User: What is the target, and where does the binder sit on it? The binder is a nanobody.

Target sequence: MVRACILMKVIPIRLTKVLETLRGMSGVAKCYPVYGRFDIVCFVEAESNEDVARISAEINRIDGVRSTETLVEA

Starting nanobody: QVQLVESGGGLVQAGGSLRLSCAASGFTLSIATMAWYRQAPGKEREWVAAIYIDFDEIKYADSVKGRFTISRDNAKNTVYLQMNSLKPEDTAVYYCYVFSSDVYWGQGTQVTVSA

The predicted pose of the binder on its target:
Amino acid sequence: MVRACILMKVIPIRLTKVLETLRGMSGVAKCYPVYGRFDIVCFVEAESNEDVARISAEINRIDGVRSTETLVEA
Amino acid sequence: QVQLVESGGGLVQAGGSLRLSCAASGFTLSIATMAWYRQAPGKEREWVAAIYIDFDEIKYADSVKGRFTISRDNAKNTVYLQMNSLKPEDTAVYYCYVFSSDVYWGQGTQVTVSA
């Protein structure tokens, strides 16, 4: 079990739709809107680091996601 | 506009086989992932098998390895699950999962494996 936190910037009018998409994705445990440098924090549980990378790539495909940064639990 | 149409479920005796199909239509963007999940009564939905198209990878849950085979027809955006050596514990509603730039779930198809 690998745990990661994926932080993202999103187009503001897409925030609600991006959250809805994230909540339907396999491997996403929970996600919240946030204030600051990022707009959404997304917590991911996966089988491997390769699976985390795949989930991150899928998140970057979501319409309205501008950029992501991934922090993997040590 | 986007539609996932599942078929192939039913009642089968233990040791038997079924082939599930999920036809995906109405997508304007390329599909990144096609997968099957299942949910038995009183249990959480669990992953069964996936094709990760962008990564040219196929993966299976340990519980189905060697018995189930996932495949797809690129021309028709259709994913299949060939289920062999079925066991009563495989009884569940099977859901098609497709990801492009959003997540799409099918309505589910019932698979019942009798002893």

Reply: The target is an Lrp/AsnC family transcriptional regulator from a Candidatus Bathyarchaeota archaeon, possibly just one domain. Its site includes helical residues K17, T21, G24, D51, A53, R54, A57, E58 and R61, and loop residues M25, S26, I62 and D63. Numbering runs sequentially along each chain, without an antibody scheme. Every structure and binding effect here is computed, not measured.

User: What does D54S+S100N do to the starting nanobody?

Reply: It is predicted to be deleterious. In the parent, the best design so far, both residues hold target R61: D54 in CDR2 by a salt bridge, S100 in CDR3 by a backbone hydrogen bond. The variant has no reliable pose. Losing the charge may matter, but the substitutions are not separated.

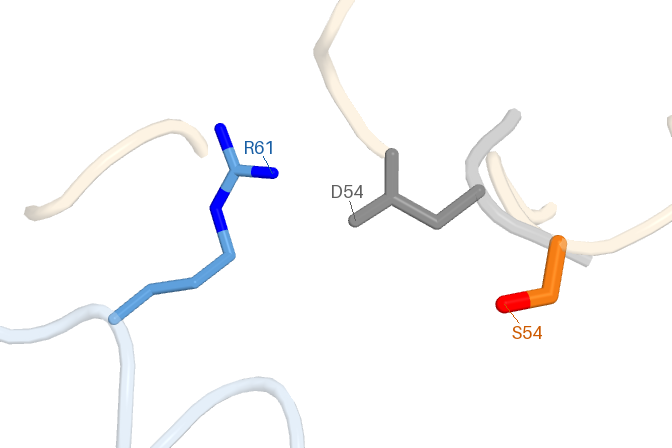
D54S overlaid on the parent's pose near target R61, with the old side chain gray, the new one orange and target residues blue. Each close-up shows one of several predicted models, with close polar atoms joined by dashes; the text follows the consensus of the predictions, so the two can differ.

User: What about F99Y?

Reply: This step is predicted to be deleterious. F99 in CDR3 nestles against target M25, E58, R61 and I62. The tyrosine variant cannot be placed confidently; perhaps its hydroxyl is poorly accommodated in this partly nonpolar patch.

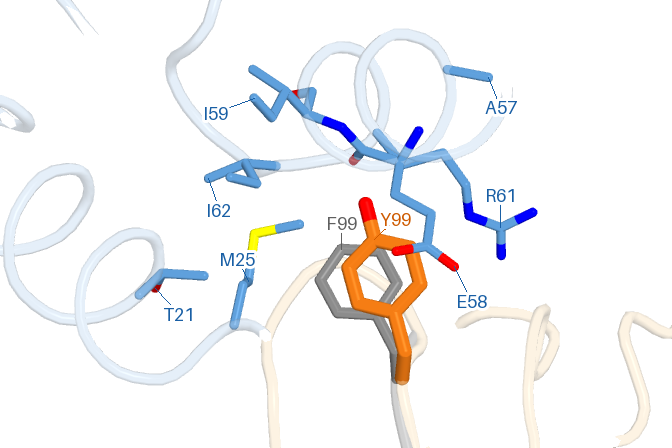
F99Y on the parent's pose, with target residues including M25, E58, R61 and I62.

User: And F99A?

Reply: Alanine is also predicted to be deleterious, leaving the pose uncertain. A methyl group probably cannot fill the ring's space against target M25 and I62.

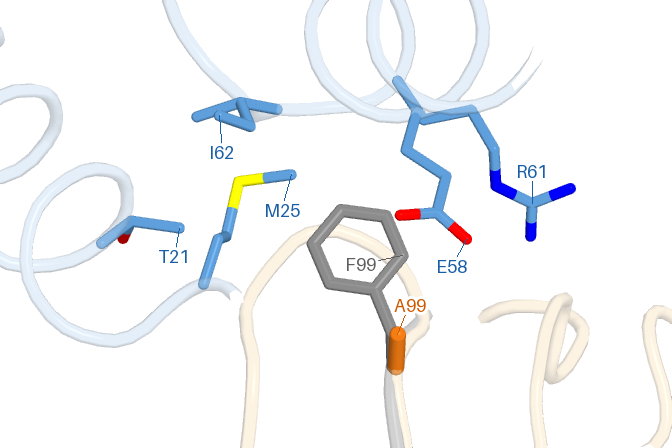
F99A on the parent's pose, near target M25, E58, R61 and I62.

User: How does V103G fare?

Reply: It is predicted to be deleterious. V103 in CDR3 rests against target G24 and M25. No dependable pose emerges with glycine, which removes that nonpolar side chain and may loosen the loop.

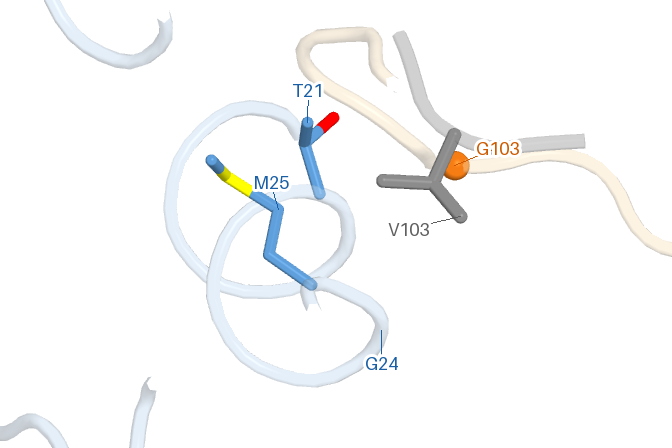
V103G on the parent's pose, beside target T21, G24 and M25.

User: What happens with S30Y+T33V?

Reply: This CDR1 pair is predicted to be deleterious. Binder S30 hydrogen-bonds to target R61 through backbone and side chain, while binder T33 bonds to target E58. The new contacts are unresolved, though valine lacks threonine's hydroxyl and tyrosine could crowd the arginine.

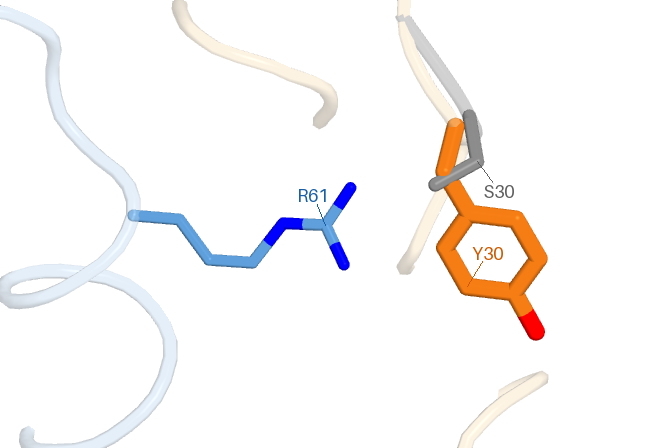
S30Y on the parent's pose, beside target R61.

User: And Y52R?

Reply: That substitution is predicted to be deleterious. Y52 in CDR2 lies against target R54, so arginine would plausibly bring charge repulsion, although there is no trustworthy pose to confirm it.

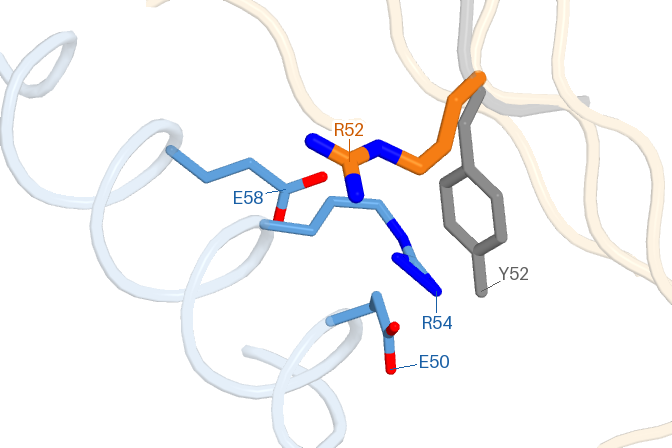
Y52R on the parent's pose, with target E50, R54 and E58.

User: What does L29G+I at position 103, that is L29G+V103I, do?

Reply: It is predicted to be strongly beneficial and becomes the parent. Binder I103 keeps valine's contacts with target G24 and M25, perhaps filling the space better. Position 29 in CDR1 has no steady target contact before or after, so any effect there may come through loop shape. Neither substitution can be credited alone. The gain comes even as framework Y37 loses its contacts with target S26, and framework W105 its hydrogen bond to the backbone of target G24.

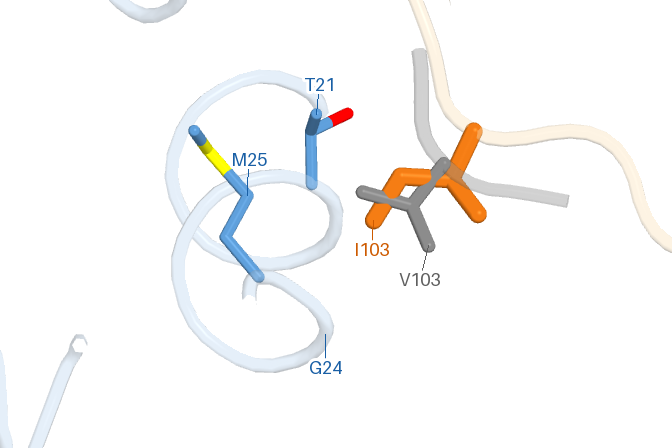
V103I beside target T21, G24 and M25.

User: How about S30T+S100Y?

Reply: The pair is predicted to be beneficial and is carried forward. Binder T30 keeps the backbone hydrogen bond to target R61 but drops serine's side-chain bond. Binder Y100 makes a backbone bond to that arginine, which S100 only grazes in this parent. Holding it from both loops may explain the gain.

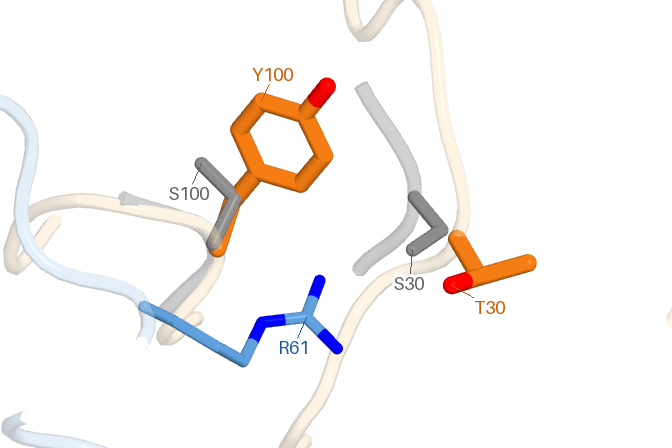
S30T+S100Y around target R61.

User: What about Y52D+I103V?

Reply: This step is predicted to be strongly deleterious, with no reliable placement. Aspartate could complement the charge of target R54, but it removes the ring lying there, while valine trims the side chain against target G24 and M25. Either loss could be responsible.

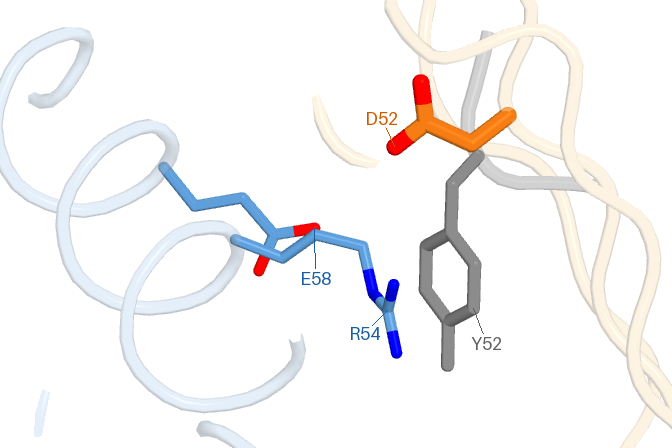
Y52D on the parent's pose, near target R54 and E58.

User: And F99K+I103L?

Reply: Together they are predicted to be strongly deleterious. In the parent, F99 touches target M25 and E58, and I103 touches target G24 and M25. The variant's pose is uncertain, but lysine may bury a charge beside the methionine, and leucine's different branching may fit poorly.

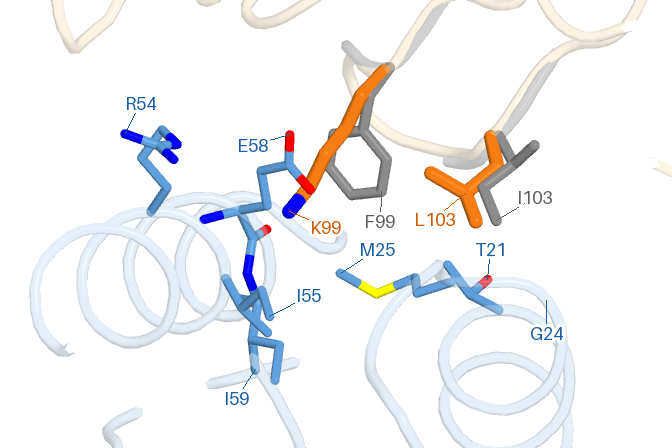
F99K+I103L on the parent's pose, with target residues including G24, M25 and E58.

User: What comes of T30W+D102E?

Reply: It is predicted to be strongly deleterious. Binder T30 bonds through its backbone to target R61. D102 in CDR3 forms a salt bridge with target K17 and both touches and hydrogen-bonds to target T21. With no dependable new pose, tryptophan's bulk and glutamate's extra length are both possible causes.

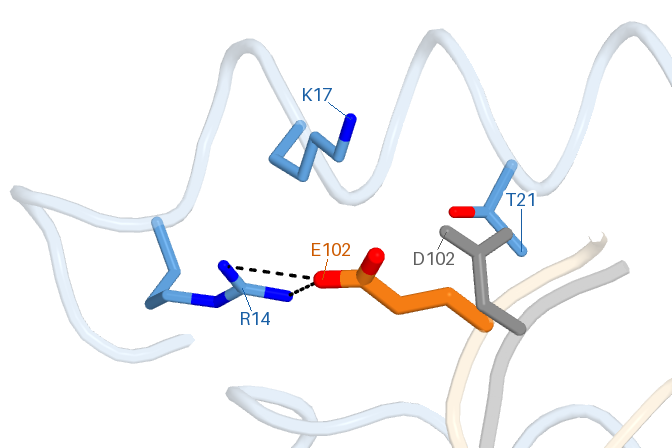
D102E with target R14, K17 and T21.

User: What does E57D do?

Reply: It is predicted to be neutral, so the parent keeps E57. Either acid at this CDR2 position forms a salt bridge with target R54, suggesting that some variation in length is tolerated.

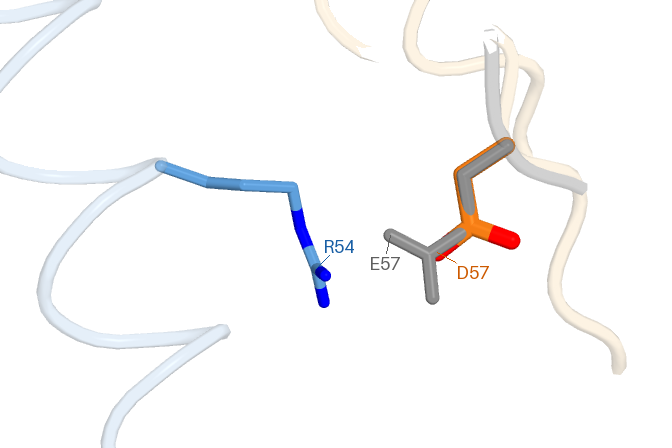
E57D beside target R54.

User: And E57Q+F99M?

Reply: That combination is predicted to be strongly deleterious, and its contacts cannot be assigned. Glutamine lacks the charge that pairs with target R54, and methionine puts a flexible chain in place of the ring against target M25 and E58. Both may contribute.

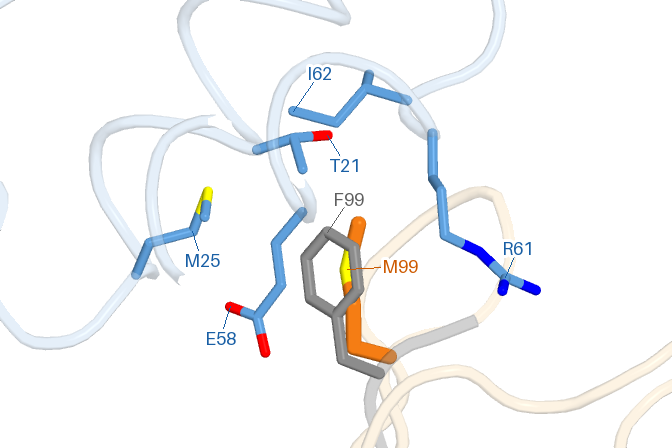
F99M among target T21, M25, E58, R61 and I62.

User: How does Y52L+F55Q fare?

Reply: It is predicted to be strongly deleterious. Both CDR2 rings lean on target R54, and binder F55 also covers target A57. The variant finds no convincing pose, possibly because flat aromatic faces suit arginine better than these replacements do.

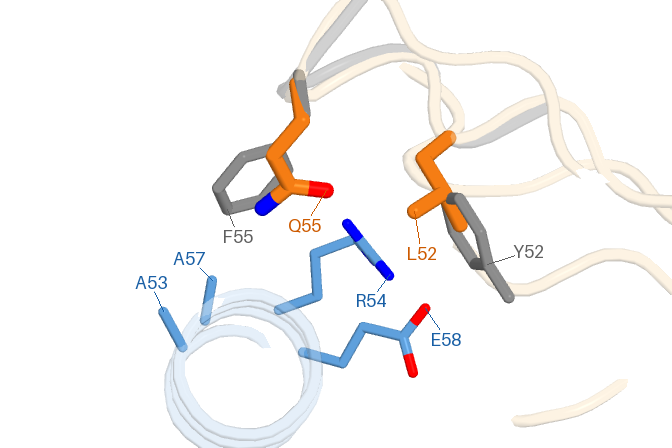
Y52L+F55Q on the parent's pose, with target A53, R54, A57 and E58.

User: What about F55V+Y100R?

Reply: This pair is predicted to be strongly deleterious, leaving the placement unclear. Valine offers less surface to target R54 and A57. Arginine could keep the backbone bond of binder Y100, but may repel its partner, target R61.

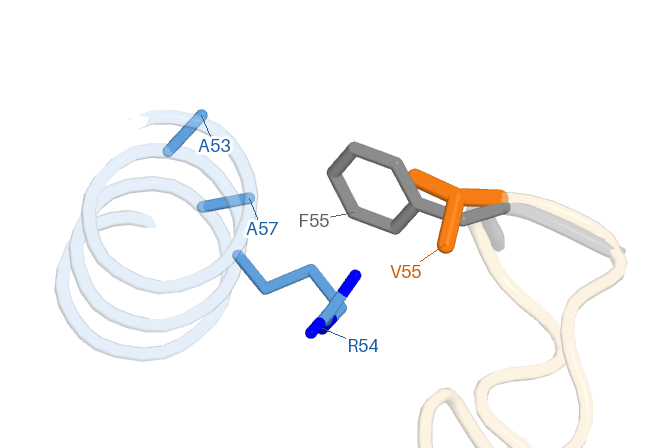
F55V on the parent's pose, near target A53, R54 and A57.

User: And A32L+E57Y?

Reply: The step is predicted to be deleterious. In CDR1, A32 touches target R61, and leucine reaches target E58 as well. Binder Y57 trades the salt bridge to target R54 for contact with target E50 and a hydrogen bond to target D51. Elsewhere, binder Y52 gains a hydrogen bond to target R54 and binder F55 reaches target A53, but binder D54 and Y100 lose their bonds to target R61. The added contacts apparently do not repay those lost at the arginines.

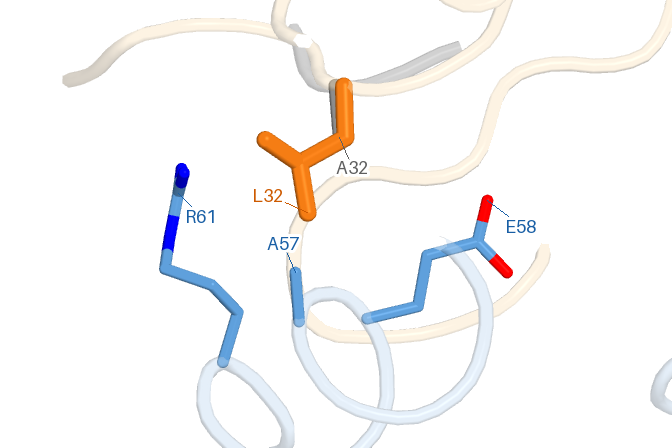
A32L with target A57, E58 and R61.

User: What happens with F55K+Y100Q?

Reply: It is predicted to be strongly deleterious, with no trustworthy pose. Lysine replaces the ring against target R54 and A57 with a potentially repulsive charge. Whether glutamine keeps the backbone bond to target R61 is unknown.

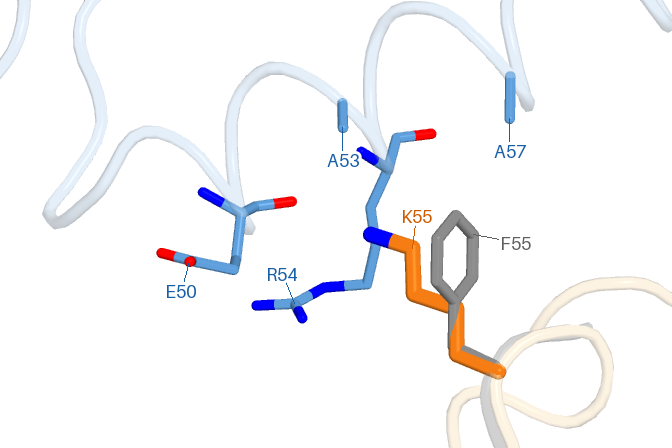
F55K on the parent's pose, near target E50, A53, R54 and A57.

User: What does Y100S+I103V do?

Reply: Restoring these starting residues is predicted to be strongly deleterious. Binder S100 still makes the backbone bond to target R61, and binder V103 still meets target G24 and M25. Framework Y37 and W105 regain contact with target S26 and G24, while binder K59 loses its salt bridge to target D51. The nanobody may shift, but the contacts do not readily explain so large a drop.

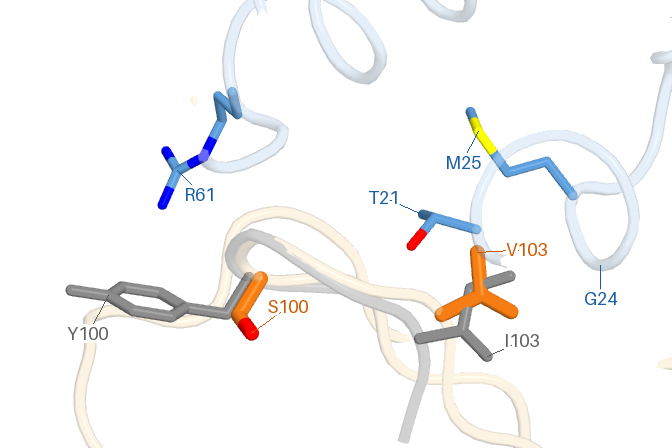
Y100S+I103V with target T21, G24, M25 and R61.

User: And S101N?

Reply: It is predicted to be beneficial and joins the parent. Serine and asparagine at this CDR3 position both merely brush target R61, I62 and D63, so the contacts leave the gain unexplained.

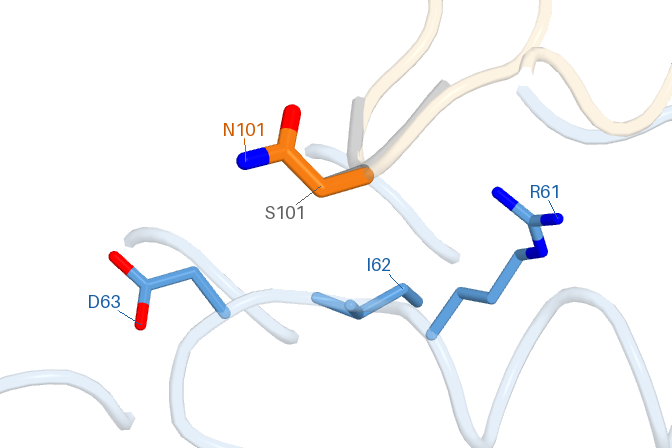
S101N near target R61, I62 and D63.

User: Which design is best overall?

Reply: The one carrying L29G+S30T+S100Y+S101N+V103I is predicted to be far better than the start, with a confidently modelled interface.

Final nanobody: QVQLVESGGGLVQAGGSLRLSCAASGFTGTIATMAWYRQAPGKEREWVAAIYIDFDEIKYADSVKGRFTISRDNAKNTVYLQMNSLKPEDTAVYYCYVFYNDIYWGQGTQVTVSA

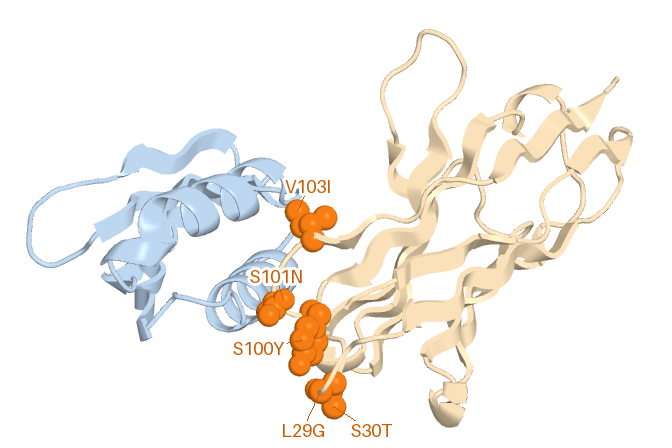
The final complex, with the target pale blue, the binder pale orange and side chains that differ from the start as orange spheres.

User: What does this target want from a binder?

Reply: The predictions favor surrounding its two arginines with acids, rings and hydrogen bonds. Target R54 takes the binder's aromatic Y52 and F55 and either acid at 57. Target R61 takes binder D54, a small A32, and hydrogen bonds from T30 and the backbone of Y100. Around target M25, they favor nonpolar binder residues: phenylalanine at 99, where neither tyrosine nor alanine serves, and isoleucine at 103, though its advantage over valine is never isolated. Binder T33, K59 and D102 supply polar partners for target E58, D51 and the K17 and T21 pair, respectively. Binder N101 is favored for unclear reasons, and G29 only as part of a pair.

The predictions argue against adding positive charge near the arginines, giving up their salt bridges, or stripping away the rings and nonpolar bulk at binder positions 52, 55, 99 and 103.